Designing a nanobody against a MarR family regulator

The target is a MarR family transcriptional regulator from Bacillota.

Target sequence: MGDDSAKLVIALSRSYNVLFTLIEKNVRNYGLTVSEFGVLEALLHKGELPVQKLCEKVLVTSGSMTYIVNKLEEKGYVKRYKCEKDARIWLVRLTGPGHEFISKIYPQHEDFLRTILSEIDAAEKADLIESLFRMKDILERKP

Starting nanobody, numbered sequentially along the chain: QVQLQESGGGLVQPGGSLRLSCAASGTGFFSDVVGWYRQAPGKERELVASILLSGSGDYAESVEGRFTISRDNVKNTLYLQMNSLKPEDTAMYYCRDLETRSWGQGTQVTVSS

Predicted structure:
Amino acid sequence: MGDDSAKLVIALSRSYNVLFTLIEKNVRNYGLTVSEFGVLEALLHKGELPVQKLCEKVLVTSGSMTYIVNKLEEKGYVKRYKCEKDARIWLVRLTGPGHEFISKIYPQHEDFLRTILSEIDAAEKADLIESLFRMKDILERKP
Amino acid sequence: QVQLQESGGGLVQPGGSLRLSCAASGTGFFSDVVGWYRQAPGKERELVASILLSGSGDYAESVEGRFTISRDNVKNTLYLQMNSLKPEDTAMYYCRDLETRSWGQGTQVTVSS
């Protein structure tokens, strides 16, 4: 029985790399790294978040998140502070300028994604989405 | 695991409106990607509309302009506003969390004169 597992890994990794190279070029036009954009996006849609939750959403370590948040604070887009109920928890929120900034560029980012993926029709996108979420679910069950 | 319960279906005349709701319960919240599917008698289940956590929605061509998907992330509820209903919209409507791949049990929508 043939096993296409290696081909699957190649297809996924190569597709991911090309896609995120394009995304990186696009977000760089706004003066951001992909990780910085991810933090702003998460805060826009979910409101203020603990640093740990941001790490989970953006898929980076806590050390890397500290650097990212420092950069965004220098830009005036976020603030961090200690949780009133537990001072060991750091919270991050958008500033007024940060909220205004990400609110303006996020729709442009959605349009960019729509454009670069427009040649993949709706049915094929639906199939890909289903397959990728199934794969994620299967892999999350592994020890 | 999230459990999904649809409501709001019923019998309506052509040109009428219905609003479907889907409540997520149990130990989880709706994921970032959620949607509505439908299955008419003798047909395969098809995607009707989907919505991202951001509120960005996408629609099947057959319902665009007539249906509106929305979500309330605080109440953990998904909605489908169905206007200008046609007999062709008759189907069992299902709520789905696309990331967890969970389905609801369905709510029947029947459009007939």

All structures and binding changes here come from computational predictions of each variant's interface, not from measurements.

1. Q: The binder's Asp32, in CDR1, forms a salt bridge with target Lys57. If we introduce D32N, should we expect the binder to improve?

A: No, expect a large decline. The variant cannot be placed reliably on the target. Asparagine keeps roughly the shape of aspartate but lacks its charge, which suggests that attraction to the lysine matters.

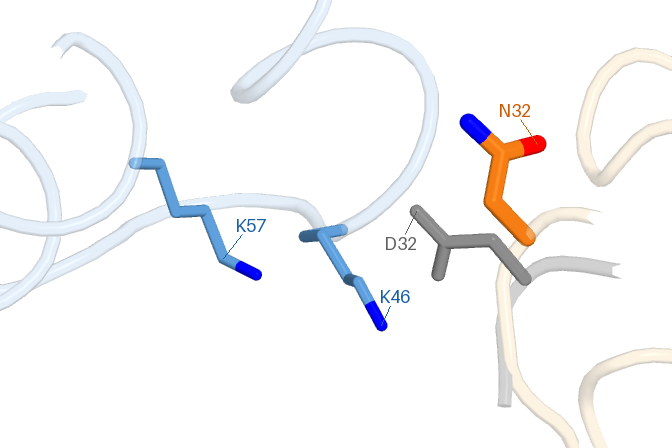
D32N is shown near target Lys46 and Lys57, with the old side chain gray, the new one orange and the target's residues blue. Dashes in these pictures mark polar contacts in a single prediction; the text goes by what most predictions agree on, which may be fewer bonds.

2. Q: The binder's Ser56, in CDR2, hydrogen-bonds to target Glu110, while Asp32 pairs with target Lys57. Is D32N+S56L predicted to bind worse than the best design so far?

A: Yes, far worse, and no dependable binding mode emerges. D32N is already damaging alone, so we learn only that leucine at position 56 does not rescue it.

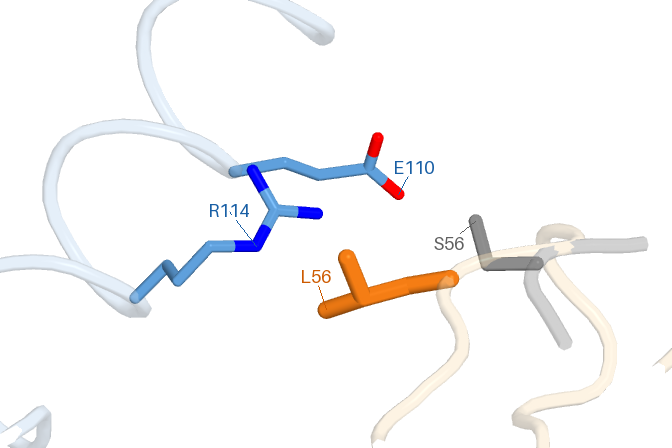
S56L is shown with target Glu110 and Arg114.

3. Q: The binder's Arg101, in CDR3, forms a salt bridge with target Glu130 and lies against target Phe133 and the similarly charged Arg134. Which way does predicted affinity move with R101E?

A: Sharply downward, leaving the binder's position uncertain. Glutamate might seem a good partner for Arg134, but it gives up the salt bridge and is probably repelled by the target's nearby acidic residues.

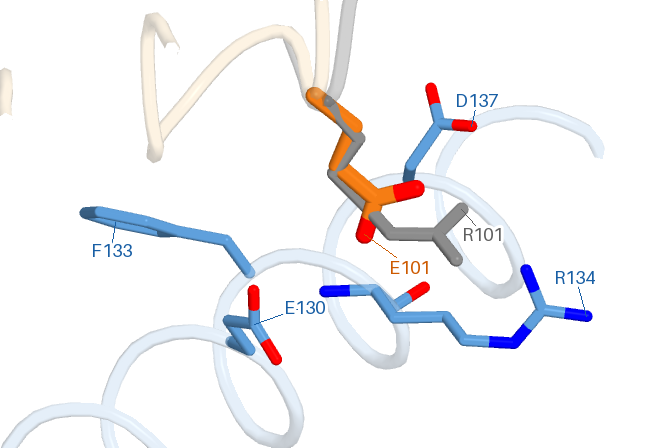
R101E is shown with target Glu130, Phe133, Arg134 and Asp137.

4. Q: The binder's Leu53, in CDR2, rests against target His45 and Lys46. Does L53I leave predicted affinity unchanged?

A: No, predicted affinity increases, and L53I is carried forward. Ile53 touches the same residues, so the contacts do not explain the gain. Branching closer to the backbone may fit this surface better or steady the loop.

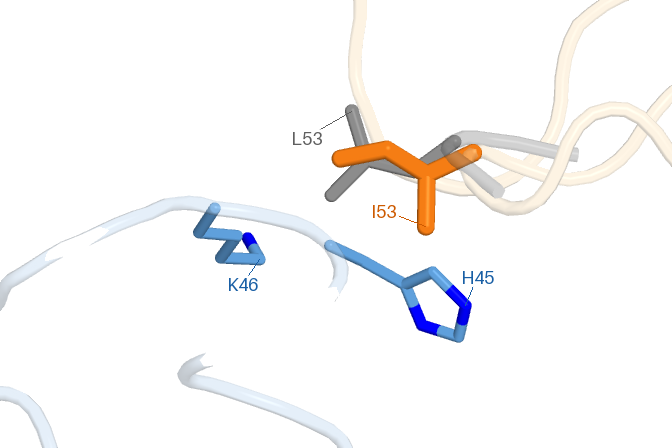
L53I is shown with target His45 and Lys46.

5. Q: The binder's Leu98, in CDR3, leans on target Phe133. Should we expect an improvement from L98Y?

A: No, expect a decline. There is no trustworthy model of the new contacts. One possibility is that tyrosine's polar hydroxyl is poorly accommodated on this largely nonpolar patch.

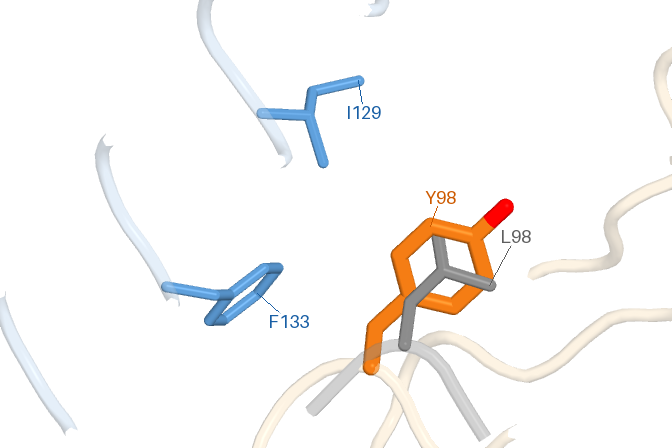
L98Y is shown with target Ile129 and Phe133.

6. Q: In the best design so far, Leu98 touches target Phe133, while Arg101 pairs with target Glu130 and Asp137 and lies against target Arg134. Is L98I+R101K predicted to bind worse?

A: Yes, far worse, with no settled placement on the target. Both mutations look conservative, but isoleucine branches differently, and lysine lacks arginine's broad, flat hydrogen-bonding group. Either could be responsible.

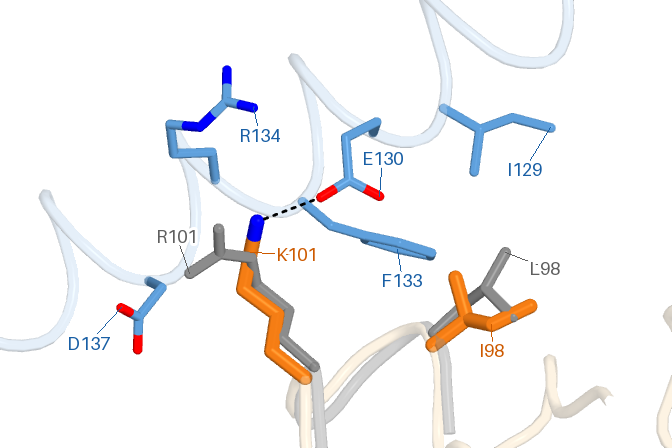
L98I+R101K is shown with target Ile129, Glu130, Phe133, Arg134 and Asp137.

7. Q: The binder's Glu99, in CDR3, contacts target Phe133, and its Arg101 bridges target Glu130 and Asp137. Which way does modelled affinity move with E99V+R101Y?

A: Steeply downward, and the complex is too uncertain to interpret. Tyrosine cannot replace arginine's salt bridges, which is a plausible cause, but the effect of valine is not separated from it.

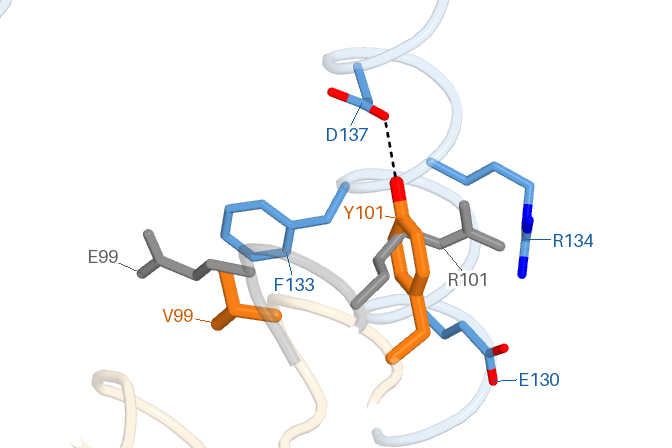
E99V+R101Y is shown with target Glu130, Phe133, Arg134 and Asp137.

8. Q: The binder's Asp32 now pairs with target Lys46 and Lys57, and its Ser56 hydrogen-bonds to target Glu110. Does D32F+S56T leave predicted affinity intact?

A: No, predicted affinity drops sharply, and no reliable arrangement is found. As with D32N, removing the negative charge beside the lysines is a likely cause, although threonine may contribute.

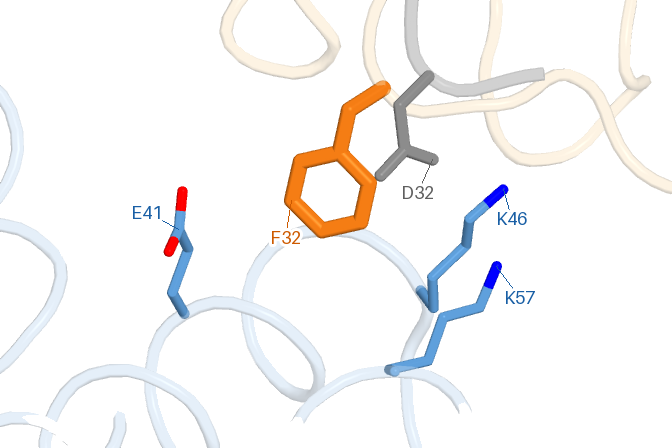
D32F is shown with target Glu41, Lys46 and Lys57.

9. Q: The binder's Phe29, in CDR1, makes no consistent contact with the target, while its Leu98 touches target Phe133. If we introduce F29S+L98F, should we expect the binder to improve?

A: Yes, improvement is expected, and both mutations are carried forward. Ser29 makes no lasting contact either, but Phe98 spreads across target Ile129, Glu130 and Phe133. The binder's framework Tyr37 gains a hydrogen bond to Glu130, while its Arg101 loses the bridge to that residue and its Val33 loses contact with Phe133. A broad ring without a hydroxyl plausibly covers this helix better, though neither mutation is tested alone.

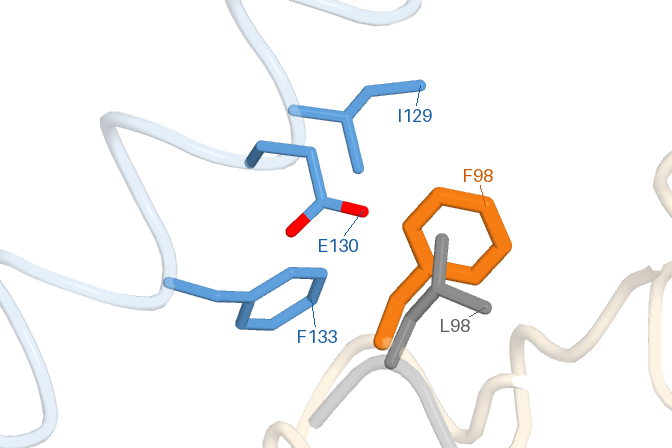
L98F is shown with target Ile129, Glu130 and Phe133.

10. Q: The binder's Asp58, in CDR2, forms a salt bridge with target Arg114, and its Phe98 covers target Ile129, Glu130 and Phe133. Is D58L+F98Y predicted to bind worse than the best design so far?

A: Yes, far worse. Leu58 finds no steady partner, and Tyr98 keeps Ile129 and Phe133 but leaves Glu130. The binder's Tyr37 loses its hydrogen bond, while its Arg101 regains Glu130, touches target Asp137 and leaves Phe133. The result echoes L98Y, but the lost charge at position 58 could matter as much as the added hydroxyl.

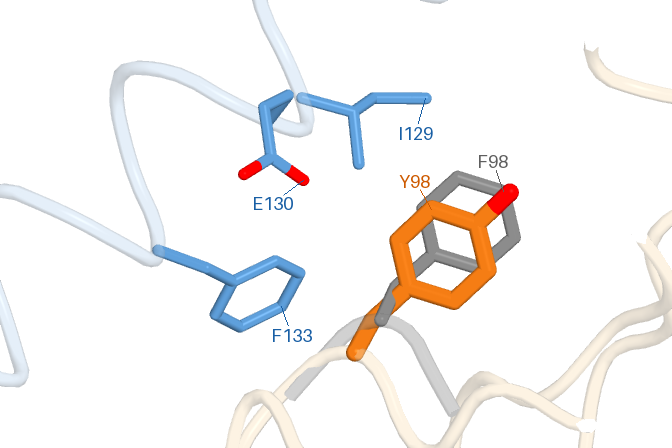
F98Y is shown with target Ile129, Glu130 and Phe133.

11. Q: The binder's Leu52, in CDR2, only grazes target Glu110. Which way does predicted affinity move with L52Y?

A: Strongly upward, and L52Y is carried forward. Tyr52 hydrogen-bonds to target Glu41, probably because its length and hydroxyl reach a partner unavailable to leucine. The wider interface also shifts: the binder's Leu47 and Asp58 meet target Ala122, Asp58 trades target Arg114 for Lys125, and binder Ser56 loses its bond to Glu110. This rearrangement may supply part of the gain.

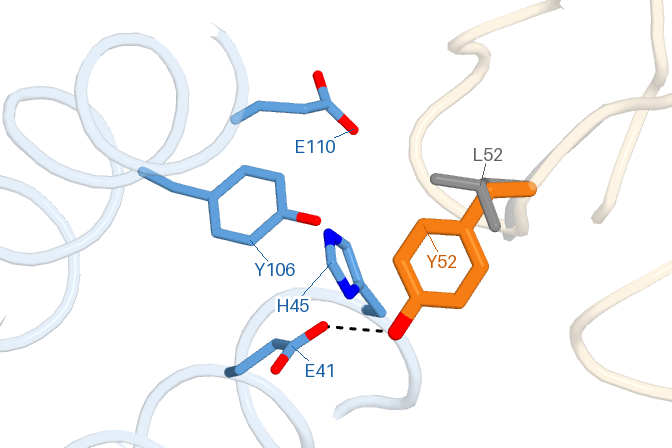
L52Y is shown with target Glu41, His45, Tyr106 and Glu110.

12. Q: The binder's Ser54, in CDR2, nestles against target His45 and Tyr106 and hydrogen-bonds to target Glu110. Does S54I preserve computed affinity?

A: No, computed affinity drops. Ile54 retains only the His45 contact. It has no hydroxyl to offer Glu110, and its bulk probably fits this polar site poorly.

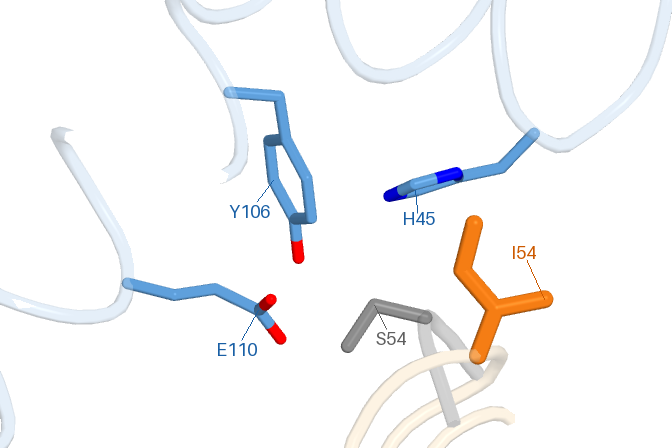
S54I is shown with target His45, Tyr106 and Glu110.

13. Q: The binder's Arg96, in CDR3, forms a salt bridge with target Glu130. Should we expect R96P to improve the binder?

A: No, expect a large decline. The variant has no convincing placement on the target. Proline removes the charge and may also distort the backbone at the base of the loop.

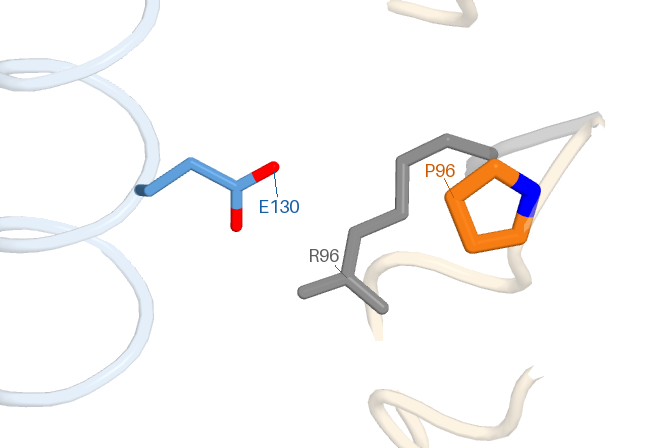
R96P is shown near target Glu130, with the variant laid onto the earlier design's pose.

14. Q: Starting from the same salt bridge between binder Arg96 and target Glu130, is R96Y predicted to bind worse than the best design so far?

A: Yes, worse. Tyr96 touches Glu130 and hydrogen-bonds to it, but binder Tyr37 loses its own bond there, and binder Ser54 loses contact with target His45. A neutral hydrogen bond seems to be an incomplete substitute for the charged pair.

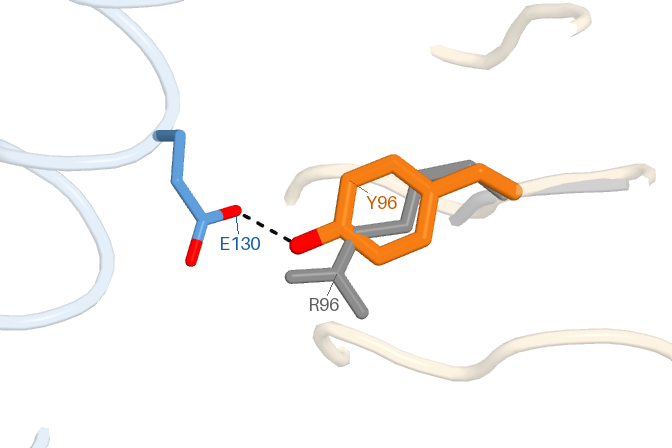
R96Y is shown with target Glu130.

15. Q: The binder's Arg101 now pairs with target Asp137 and lies against the positively charged target Arg134. Which way does predicted affinity move with R101Y alone?

A: Far downward. Tyr101 touches Asp137 but cannot form a salt bridge. The binder's Leu47 and Asp58 also lose target Ala122, and Asp58 loses target Lys125. Arginine's pairing may help position the whole binder, outweighing any repulsion from Arg134.

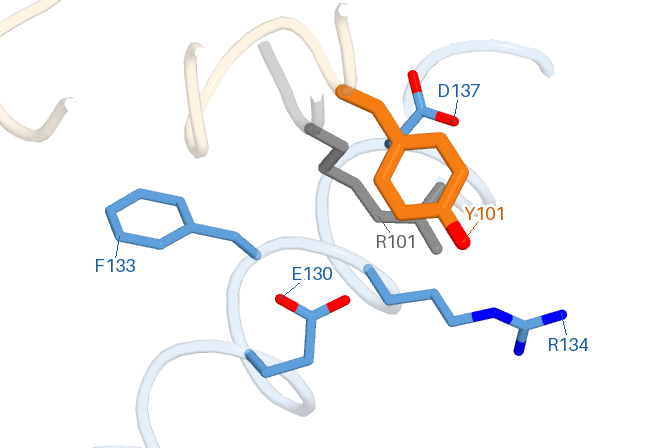
R101Y is shown with target Glu130, Phe133, Arg134 and Asp137.

16. Q: The binder's Phe98 now lies across target Ala126, Ile129, Glu130 and Phe133. Does F98K leave modelled affinity intact?

A: No, modelled affinity falls steeply, and the new contacts cannot be assigned with confidence. Lysine could in principle pair with Glu130, but the patch is mostly nonpolar and probably suits a hydrophobic ring much better than a flexible, charged chain.

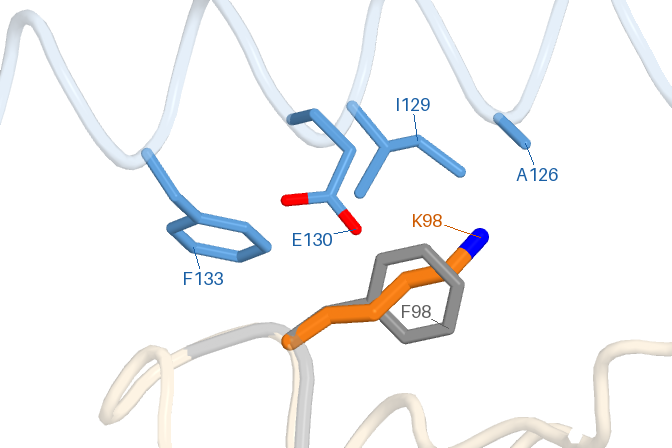
F98K is shown near target Ala126, Ile129, Glu130 and Phe133, with the variant laid onto the earlier design's pose.

17. Q: The binder's Ser54 touches target His45 and Tyr106 and bonds to target Glu110, while its Arg101 pairs with target Asp137 beside Arg134. If we introduce S54T+R101H, should we expect an improvement?

A: No, expect a large decline. Thr54 keeps Tyr106 and the hydrogen bond, pressing against Glu110 but leaving His45. His101 touches target Phe133 and Arg134 without bridging to Asp137. A shorter, mostly neutral side chain at position 101 is a plausible cause, given R101Y, but threonine's share is unknown.

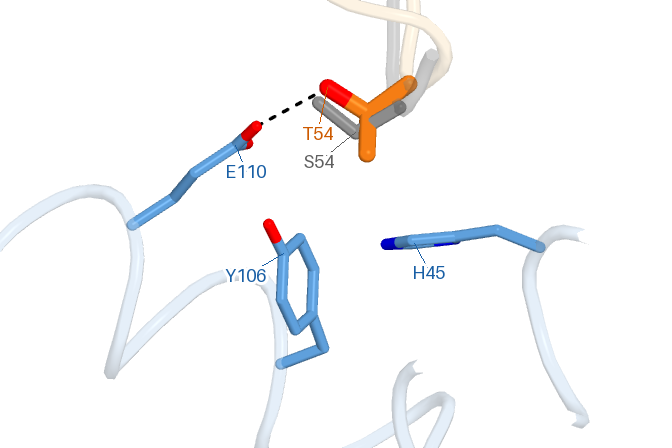
S54T is shown with target His45, Tyr106 and Glu110.

The best design overall is variant 11, which carries F29S+L52Y+L53I+L98F. It is predicted to bind far better than the starting nanobody, and its interface is modelled with confidence.

Final sequence: QVQLQESGGGLVQPGGSLRLSCAASGTGSFSDVVGWYRQAPGKERELVASIYISGSGDYAESVEGRFTISRDNVKNTLYLQMNSLKPEDTAMYYCRDFETRSWGQGTQVTVSS

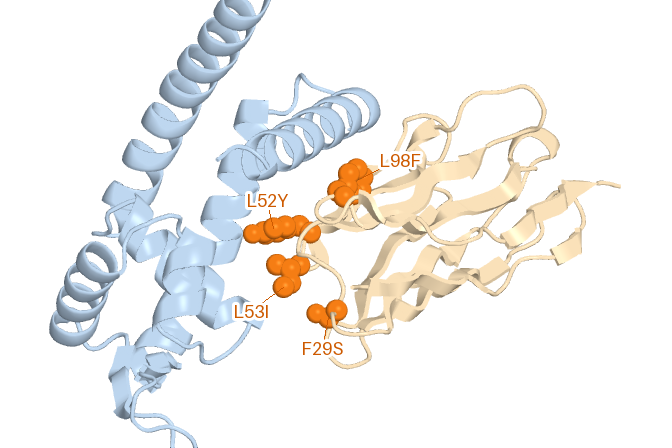
The whole final complex is shown with the target pale blue, the binder pale orange and the side chains that differ from the start as orange spheres.

On this helical target surface, the predictions favor a hydrophobic contact supported by complementary charges. Binder position 98 does best with phenylalanine, covering target Ala126, Ile129, Glu130 and Phe133, although its gain is seen only together with F29S. The predictions also favor keeping binder Asp32 opposite target Lys46, binder Arg96 opposite target Glu130, and binder Arg101 opposite target Asp137. Binder Asp58 pairs with target Lys125, but its contribution is never isolated.

In CDR2, the predictions favor tyrosine at 52 to reach target Glu41, isoleucine at 53 against target His45 and Lys46, and a small hydroxyl-bearing serine at 54 for target Glu110. The framework adds Tyr37, bonded to target Glu130, and Leu47, against target Ala122 and Ala126, though neither is varied.

The predictions disfavor removing the binder's charge at 32, 96 or 101, reversing it at 101, placing proline at 96, putting a bulky nonpolar residue at 54, and introducing a hydroxyl or a positive charge at 98.